Mutating a minibinder against ribosome hibernation promoting factor

Let's begin with the surface our binder covers. On ribosome hibernation promoting factor from Planctomycetota, several loops come together with neighboring stretches of strand and helix. They present hydrophobic side chains and a glycine, mixed with charged and polar groups.

Here is the target: MQVTVSARHMEVSQKLREYAEEKAQKFPHFYDRVLSAEIVFDVEGIRHRCDIIVRGDHHTTFVAKEEHENPYAAFDAAEKDLERQLNRHKERHRNRKHPGMDGSPGGA

And here is our starting design, a 71-residue minibinder: SNLPEDEQRAMLENLLRSIVNRFRSGKISARKAIRDLRALHRLLNRLRLEPEWVRDFAGRIRAQIRRARAQ

All the structures and binding effects we discuss are computed estimates, untested by experiment. Each mutant is built on the current lead, the best design so far, and compared with it. Mutations always belong to the binder.

We start with D6->P and E7->I in helix 1. The model says they weaken the interface. D6 normally forms a salt bridge with target K15, while E7 lies against K15 and hydrogen-bonds to target S13. Neither replacement offers that polar chemistry, and proline can disturb a helix, but the mutant has no reliable pose to confirm either explanation.

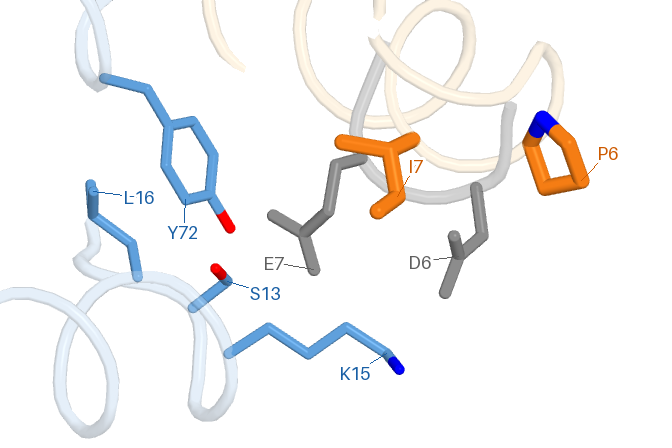
D6->P and E7->I near target S13, K15, L16 and Y72, with old side chains gray, new ones orange and target residues blue. Each close-up shows one of several predicted models, with close polar atoms joined by dashes; a bond that most other predictions lack is treated as absent in the text.

With N14->L in helix 1 and R46->V in helix 2, the binder is predicted to grip far worse. N14 hydrogen-bonds to the backbone of target E11, and R46 pairs with target E69. Hydrocarbon side chains can do neither, though the pose is uncertain and we cannot separate the two effects.

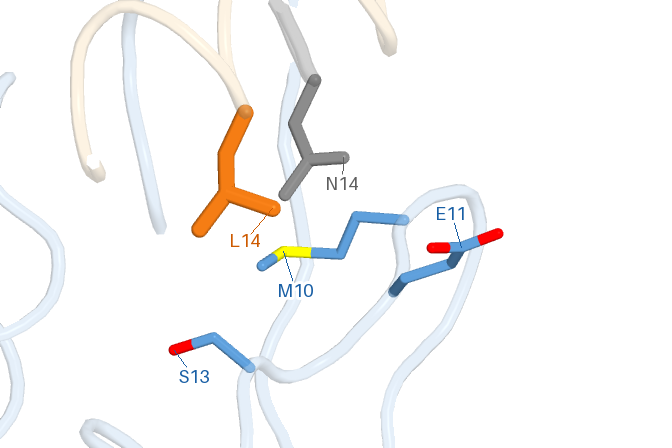
N14->L beside target M10, E11 and S13.

Predicted affinity after L3->Y and R22->V is about the same. In the opening loop, tyrosine rests on target N70 and Y72 as leucine does. In helix 1, valine gives up arginine's hydrogen bonds to target H9 and the V43 backbone, plus its contact with E44. The contacts don't explain why this costs so little.

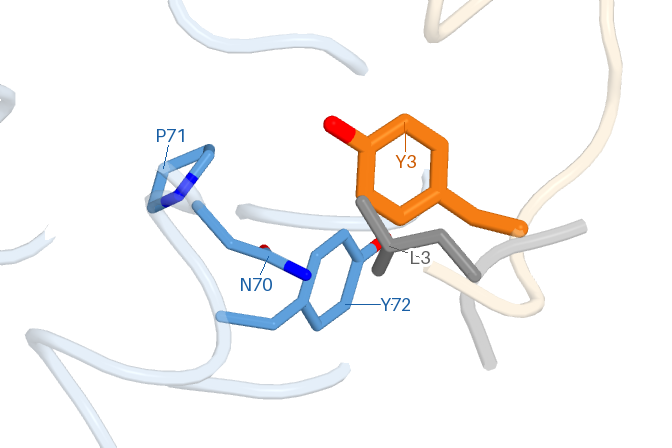
L3->Y beside target N70, P71 and Y72.

The model says S1->Q leaves the interface essentially intact. Serine and glutamine both just graze target N70, so a longer polar side chain at the chain's tip seems to add little.

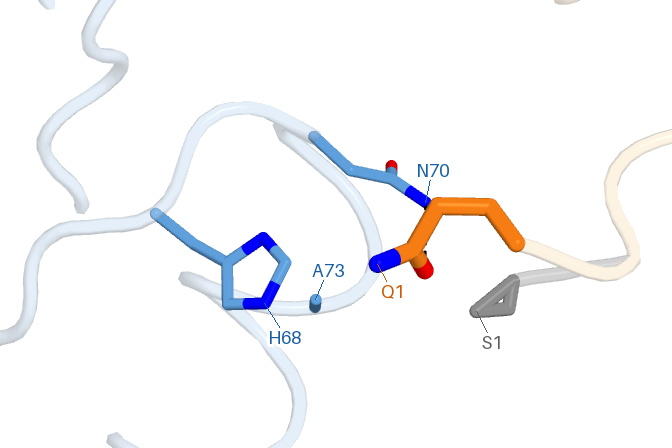
S1->Q near target H68, N70 and A73.

With L3->Y alone, the expected grip is about the same. Either side chain covers target N70 and Y72, so the ring brings no evident advantage. The starting design remains the current lead.

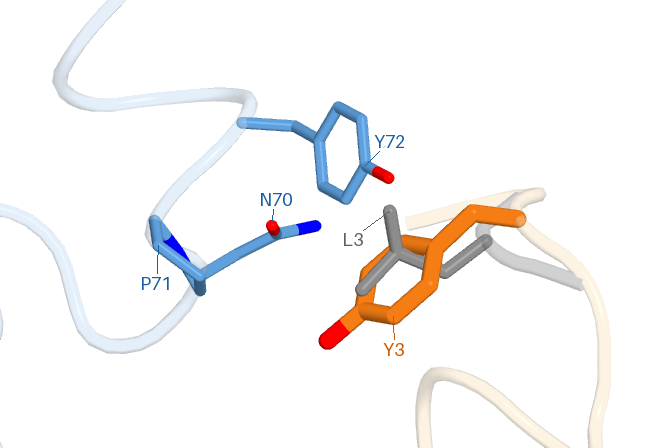
L3->Y with target N70, P71 and Y72.

Computed affinity after I19->E is reduced. This helix 1 isoleucine sits against target G45, which glutamate hardly reaches. Glycine has no side chain to complement a charge, so a nonpolar cover probably suits it better.

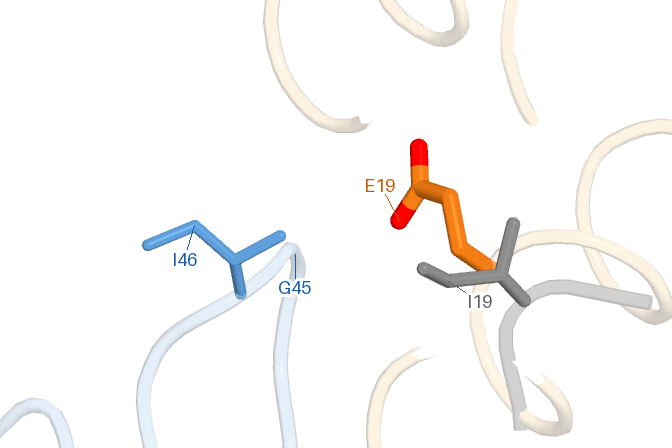
I19->E near target G45 and I46.

According to the model, L15->F weakens the interface. From helix 1, leucine meets target V43, I46 and H48. Phenylalanine keeps those and adds G45, R47 and E69. Touching more need not mean fitting better, and the ring may be crowding this spot.

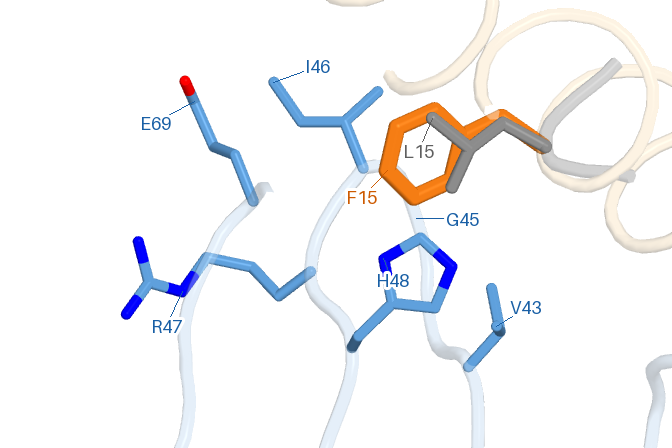
L15->F among target V43, G45, I46, R47, H48 and E69.

With L15->V, the binder is predicted to grip better. Valine keeps only target I46, letting go of V43 and H48, while binder R22 gains packing against target H9. Perhaps the smaller side chain lets the helix settle more comfortably. This mutant becomes the current lead.

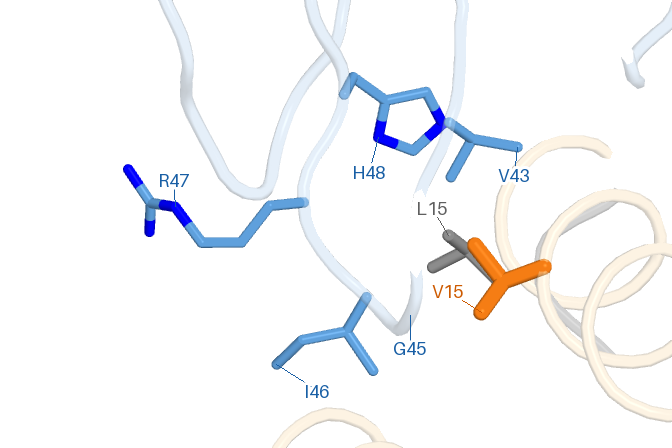
L15->V among target V43, G45, I46, R47 and H48.

Predicted affinity after L3->F and I19->K is sharply reduced. Phenylalanine trades target N70 for A73 while keeping Y72. Lysine hydrogen-bonds to the backbone of target G45, which I19 only brushes in the current lead. The pose shifts: binder L43 reaches target I46, but binder E7 loses target S13, K15 and Y72. That loss may be the expense, and either mutation could cause it.

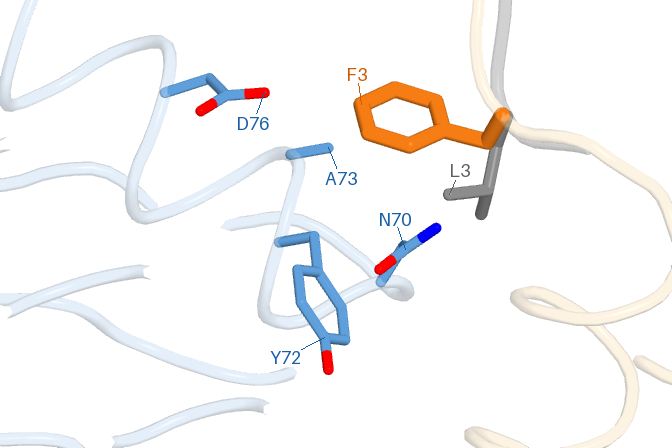
L3->F near target N70, Y72, A73 and D76, with the old binder laid onto the new pose.

The model says N14->Y greatly weakens the interface. Asparagine lies against target M10 and hydrogen-bonds to the E11 backbone, whereas the tyrosine mutant cannot be placed with confidence. This single mutation suggests that a compact amide matters so close to the target's main chain.

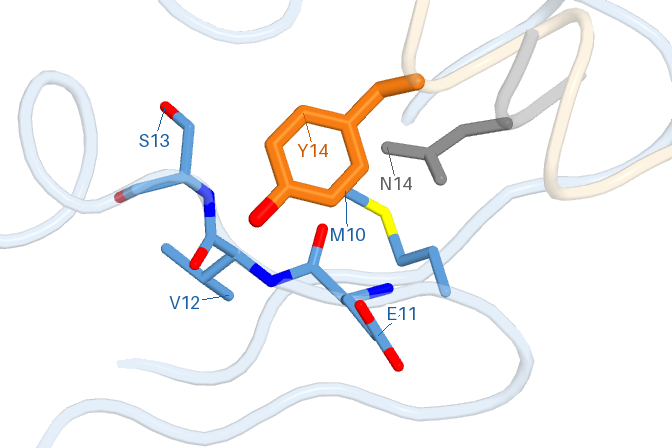
N14->Y beside target M10, E11, V12 and S13.

With E7->V and D36->T, the modeled grip is far worse. In the current lead, E7 hydrogen-bonds to target S13 and Y72 and leans on K15. D36, in helix 2, touches target G45 near the like charge of E44. Threonine should ease that repulsion, but valine cannot make glutamate's hydrogen bonds. Without a dependable pose, the balance is conjecture.

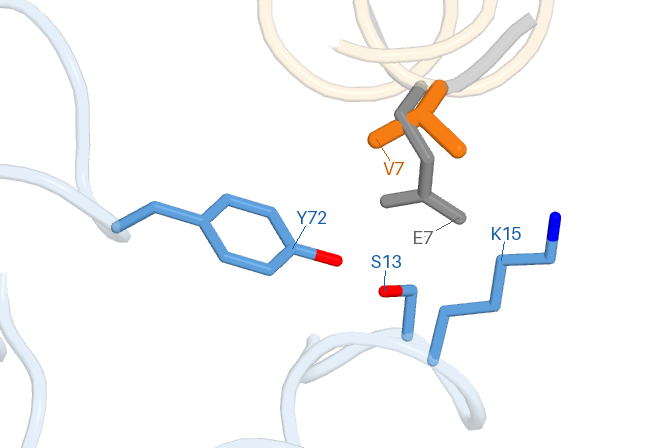
E7->V near target S13, K15 and Y72, with the mutant laid onto the earlier design's pose.

Expected affinity after R22->H is reduced. Histidine still touches target H9 but loses the hydrogen bonds to H9 and the V43 backbone, and the salt bridge to E44. Binder K32 also loses its bridge to E44, while binder D36 escapes that like charge. The lost bridges may matter here, but since valine is tolerated alongside L3->Y in the starting design, arginine's value seems to depend on context.

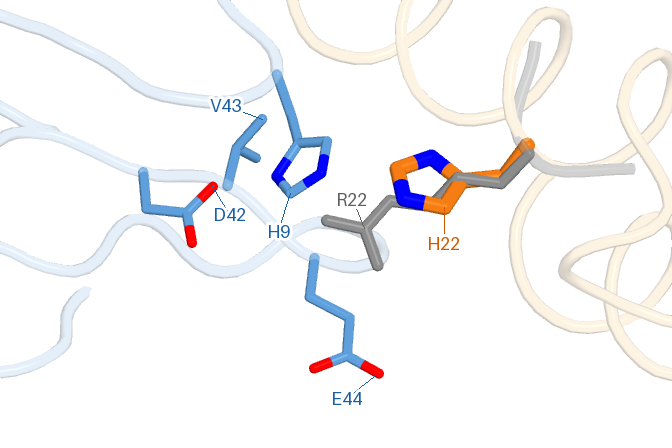
R22->H near target H9, D42, V43 and E44.

The model says L3->F with E7->L weakens the interface severely. Phenylalanine adds target A73 to N70 and Y72. Leucine touches target Y72 but gives up glutamate's hydrogen bonds and its contact with K15. Elsewhere, binder L43 meets target E69, and binder R22 loses its bridge to target E44. The polar losses are a plausible cause, though neither mutation is tested alone.

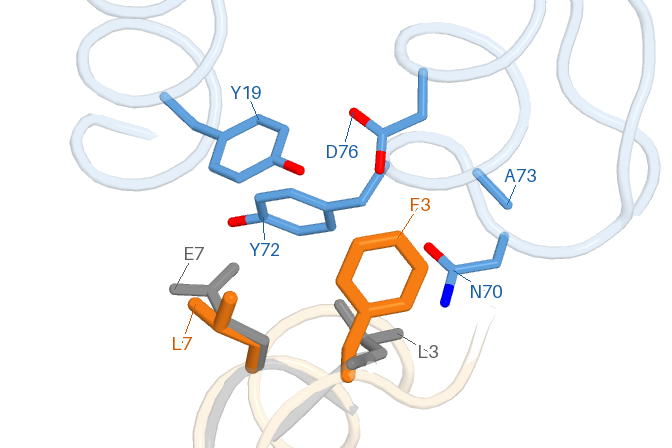
L3->F and E7->L near target Y19, N70, Y72, A73 and D76, with the old binder laid onto the new pose.

With L3->M and S18->A, the predicted grip is better. Methionine covers target N70 and Y72, like leucine, and alanine in helix 1 skims target H9 and V43, like serine. Alanine does favor helices, but the contacts don't explain the gain or say which mutation earns it. Both enter the current lead.

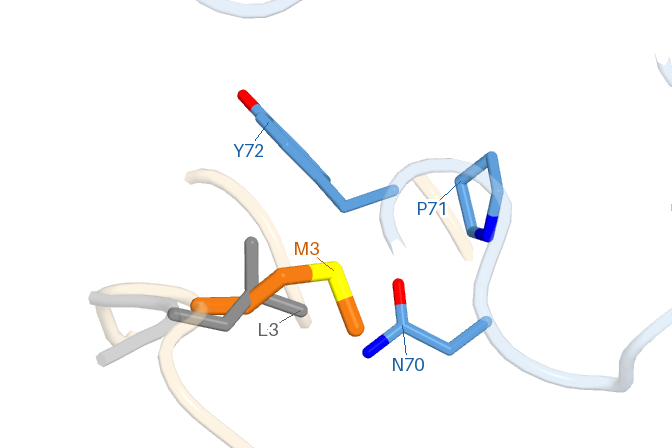
L3->M beside target N70, P71 and Y72.

Computed affinity after L40->A is improved. This helix 2 leucine presses on target I46, which alanine scarcely touches. Meanwhile, binder L43 comes against I46, and binder R22 gains a salt bridge to target D42. Removing bulk apparently lets other residues engage, and we carry this mutation forward.

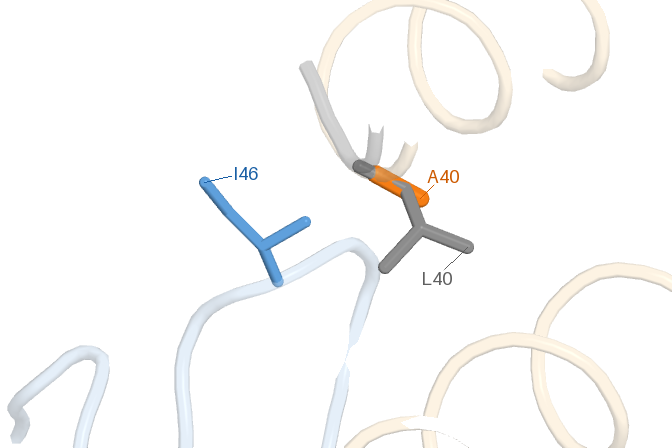
L40->A beside target I46.

The model says A40->F greatly weakens the interface. Phenylalanine restores the packing on target I46 that alanine mostly lacks. Yet alanine outperforms both leucine and phenylalanine, which suggests that I46 needs room here. We keep alanine.

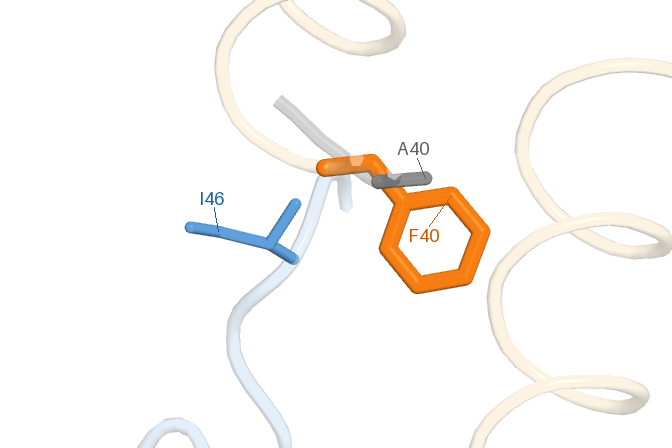
A40->F beside target I46.

With V15->M, the binder is expected to grip worse. Methionine retains target I46 and reaches H48, but binder L43 loses its hold on I46. As with leucine and phenylalanine, a larger side chain here may keep the surfaces from seating well.

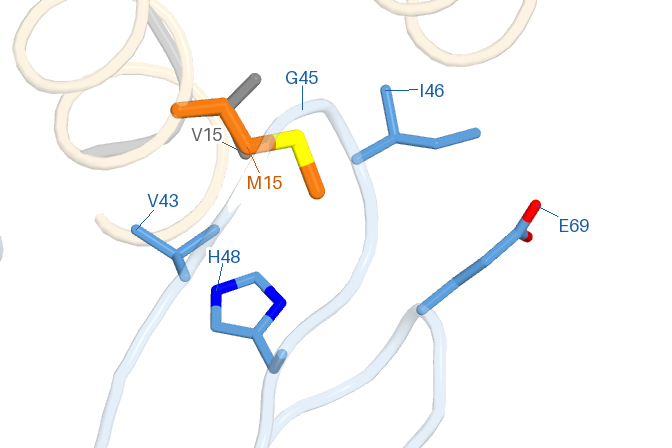
V15->M among target V43, G45, I46, H48 and E69.

Predicted affinity after N14->Y and V15->M is greatly reduced. Tyrosine keeps target M10, reaches V43 and hydrogen-bonds to H48, but forfeits the bond to the E11 backbone. Methionine, like valine, rests on target I46. Each mutation also fares poorly alone, and the new contacts evidently don't compensate.

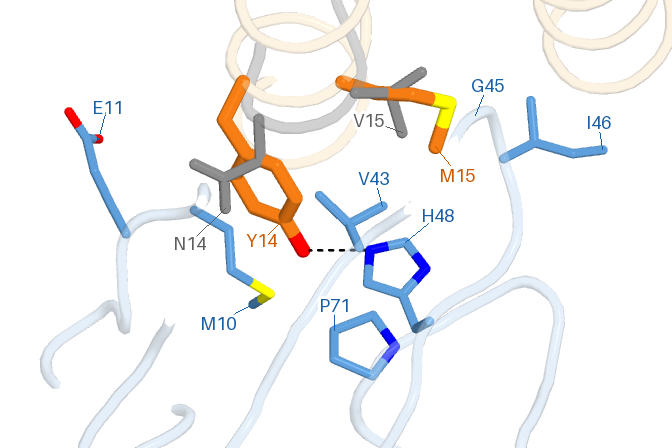
N14->Y and V15->M among target M10, E11, V43, I46 and H48.

The model says A39->R leaves the interface about as strong. Both residues touch target I46 from helix 2, arginine perhaps using its hydrocarbon stem, and its charge finds no target partner. We keep alanine.

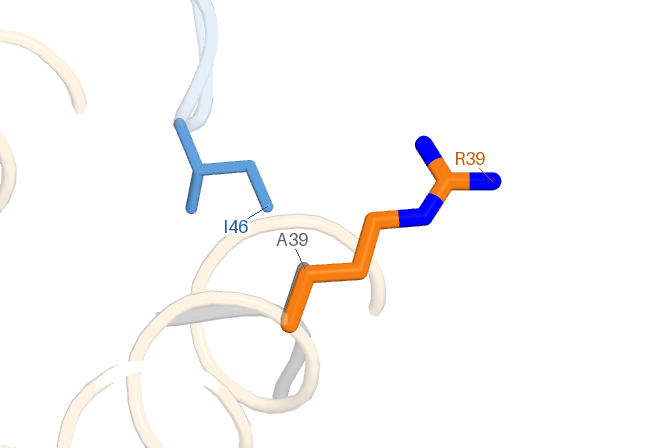
A39->R beside target I46.

The best design overall therefore carries L3->M, L15->V, S18->A and L40->A, and is predicted to bind far better than the start.

Here is its sequence: SNMPEDEQRAMLENVLRAIVNRFRSGKISARKAIRDLRAAHRLLNRLRLEPEWVRDFAGRIRAQIRRARAQ

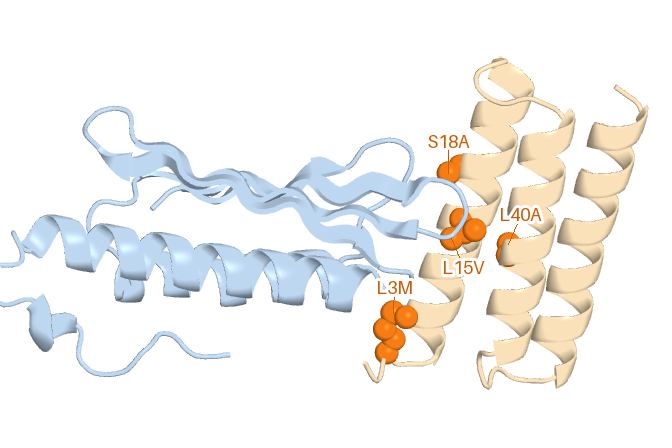
The whole final complex, with the target pale blue, the binder pale orange and side chains that differ from the start as orange spheres.

So what does this target want from a binder? Around target I46, the predictions favor compact nonpolar residues, valine at binder position 15 and alanine at 40, with A39 and L43 completing the packing. They favor nonpolar I19 over target G45, and methionine at 3, against target N70 and Y72, together with alanine at 18.

They also favor keeping the binder's polar contacts, most clearly N14 with the backbone of target E11. In the later designs, R22 is preferred to histidine beside target H9 and the acidic strand. The case for acidic D6 and E7 near target K15, and basic R46 opposite target E69, rests only on paired mutations. Positions 1 and 39 tolerate the changes tried. What the predictions disfavor is bulk at 15 or 40, charge at 19, and a large ring in place of the amide at 14.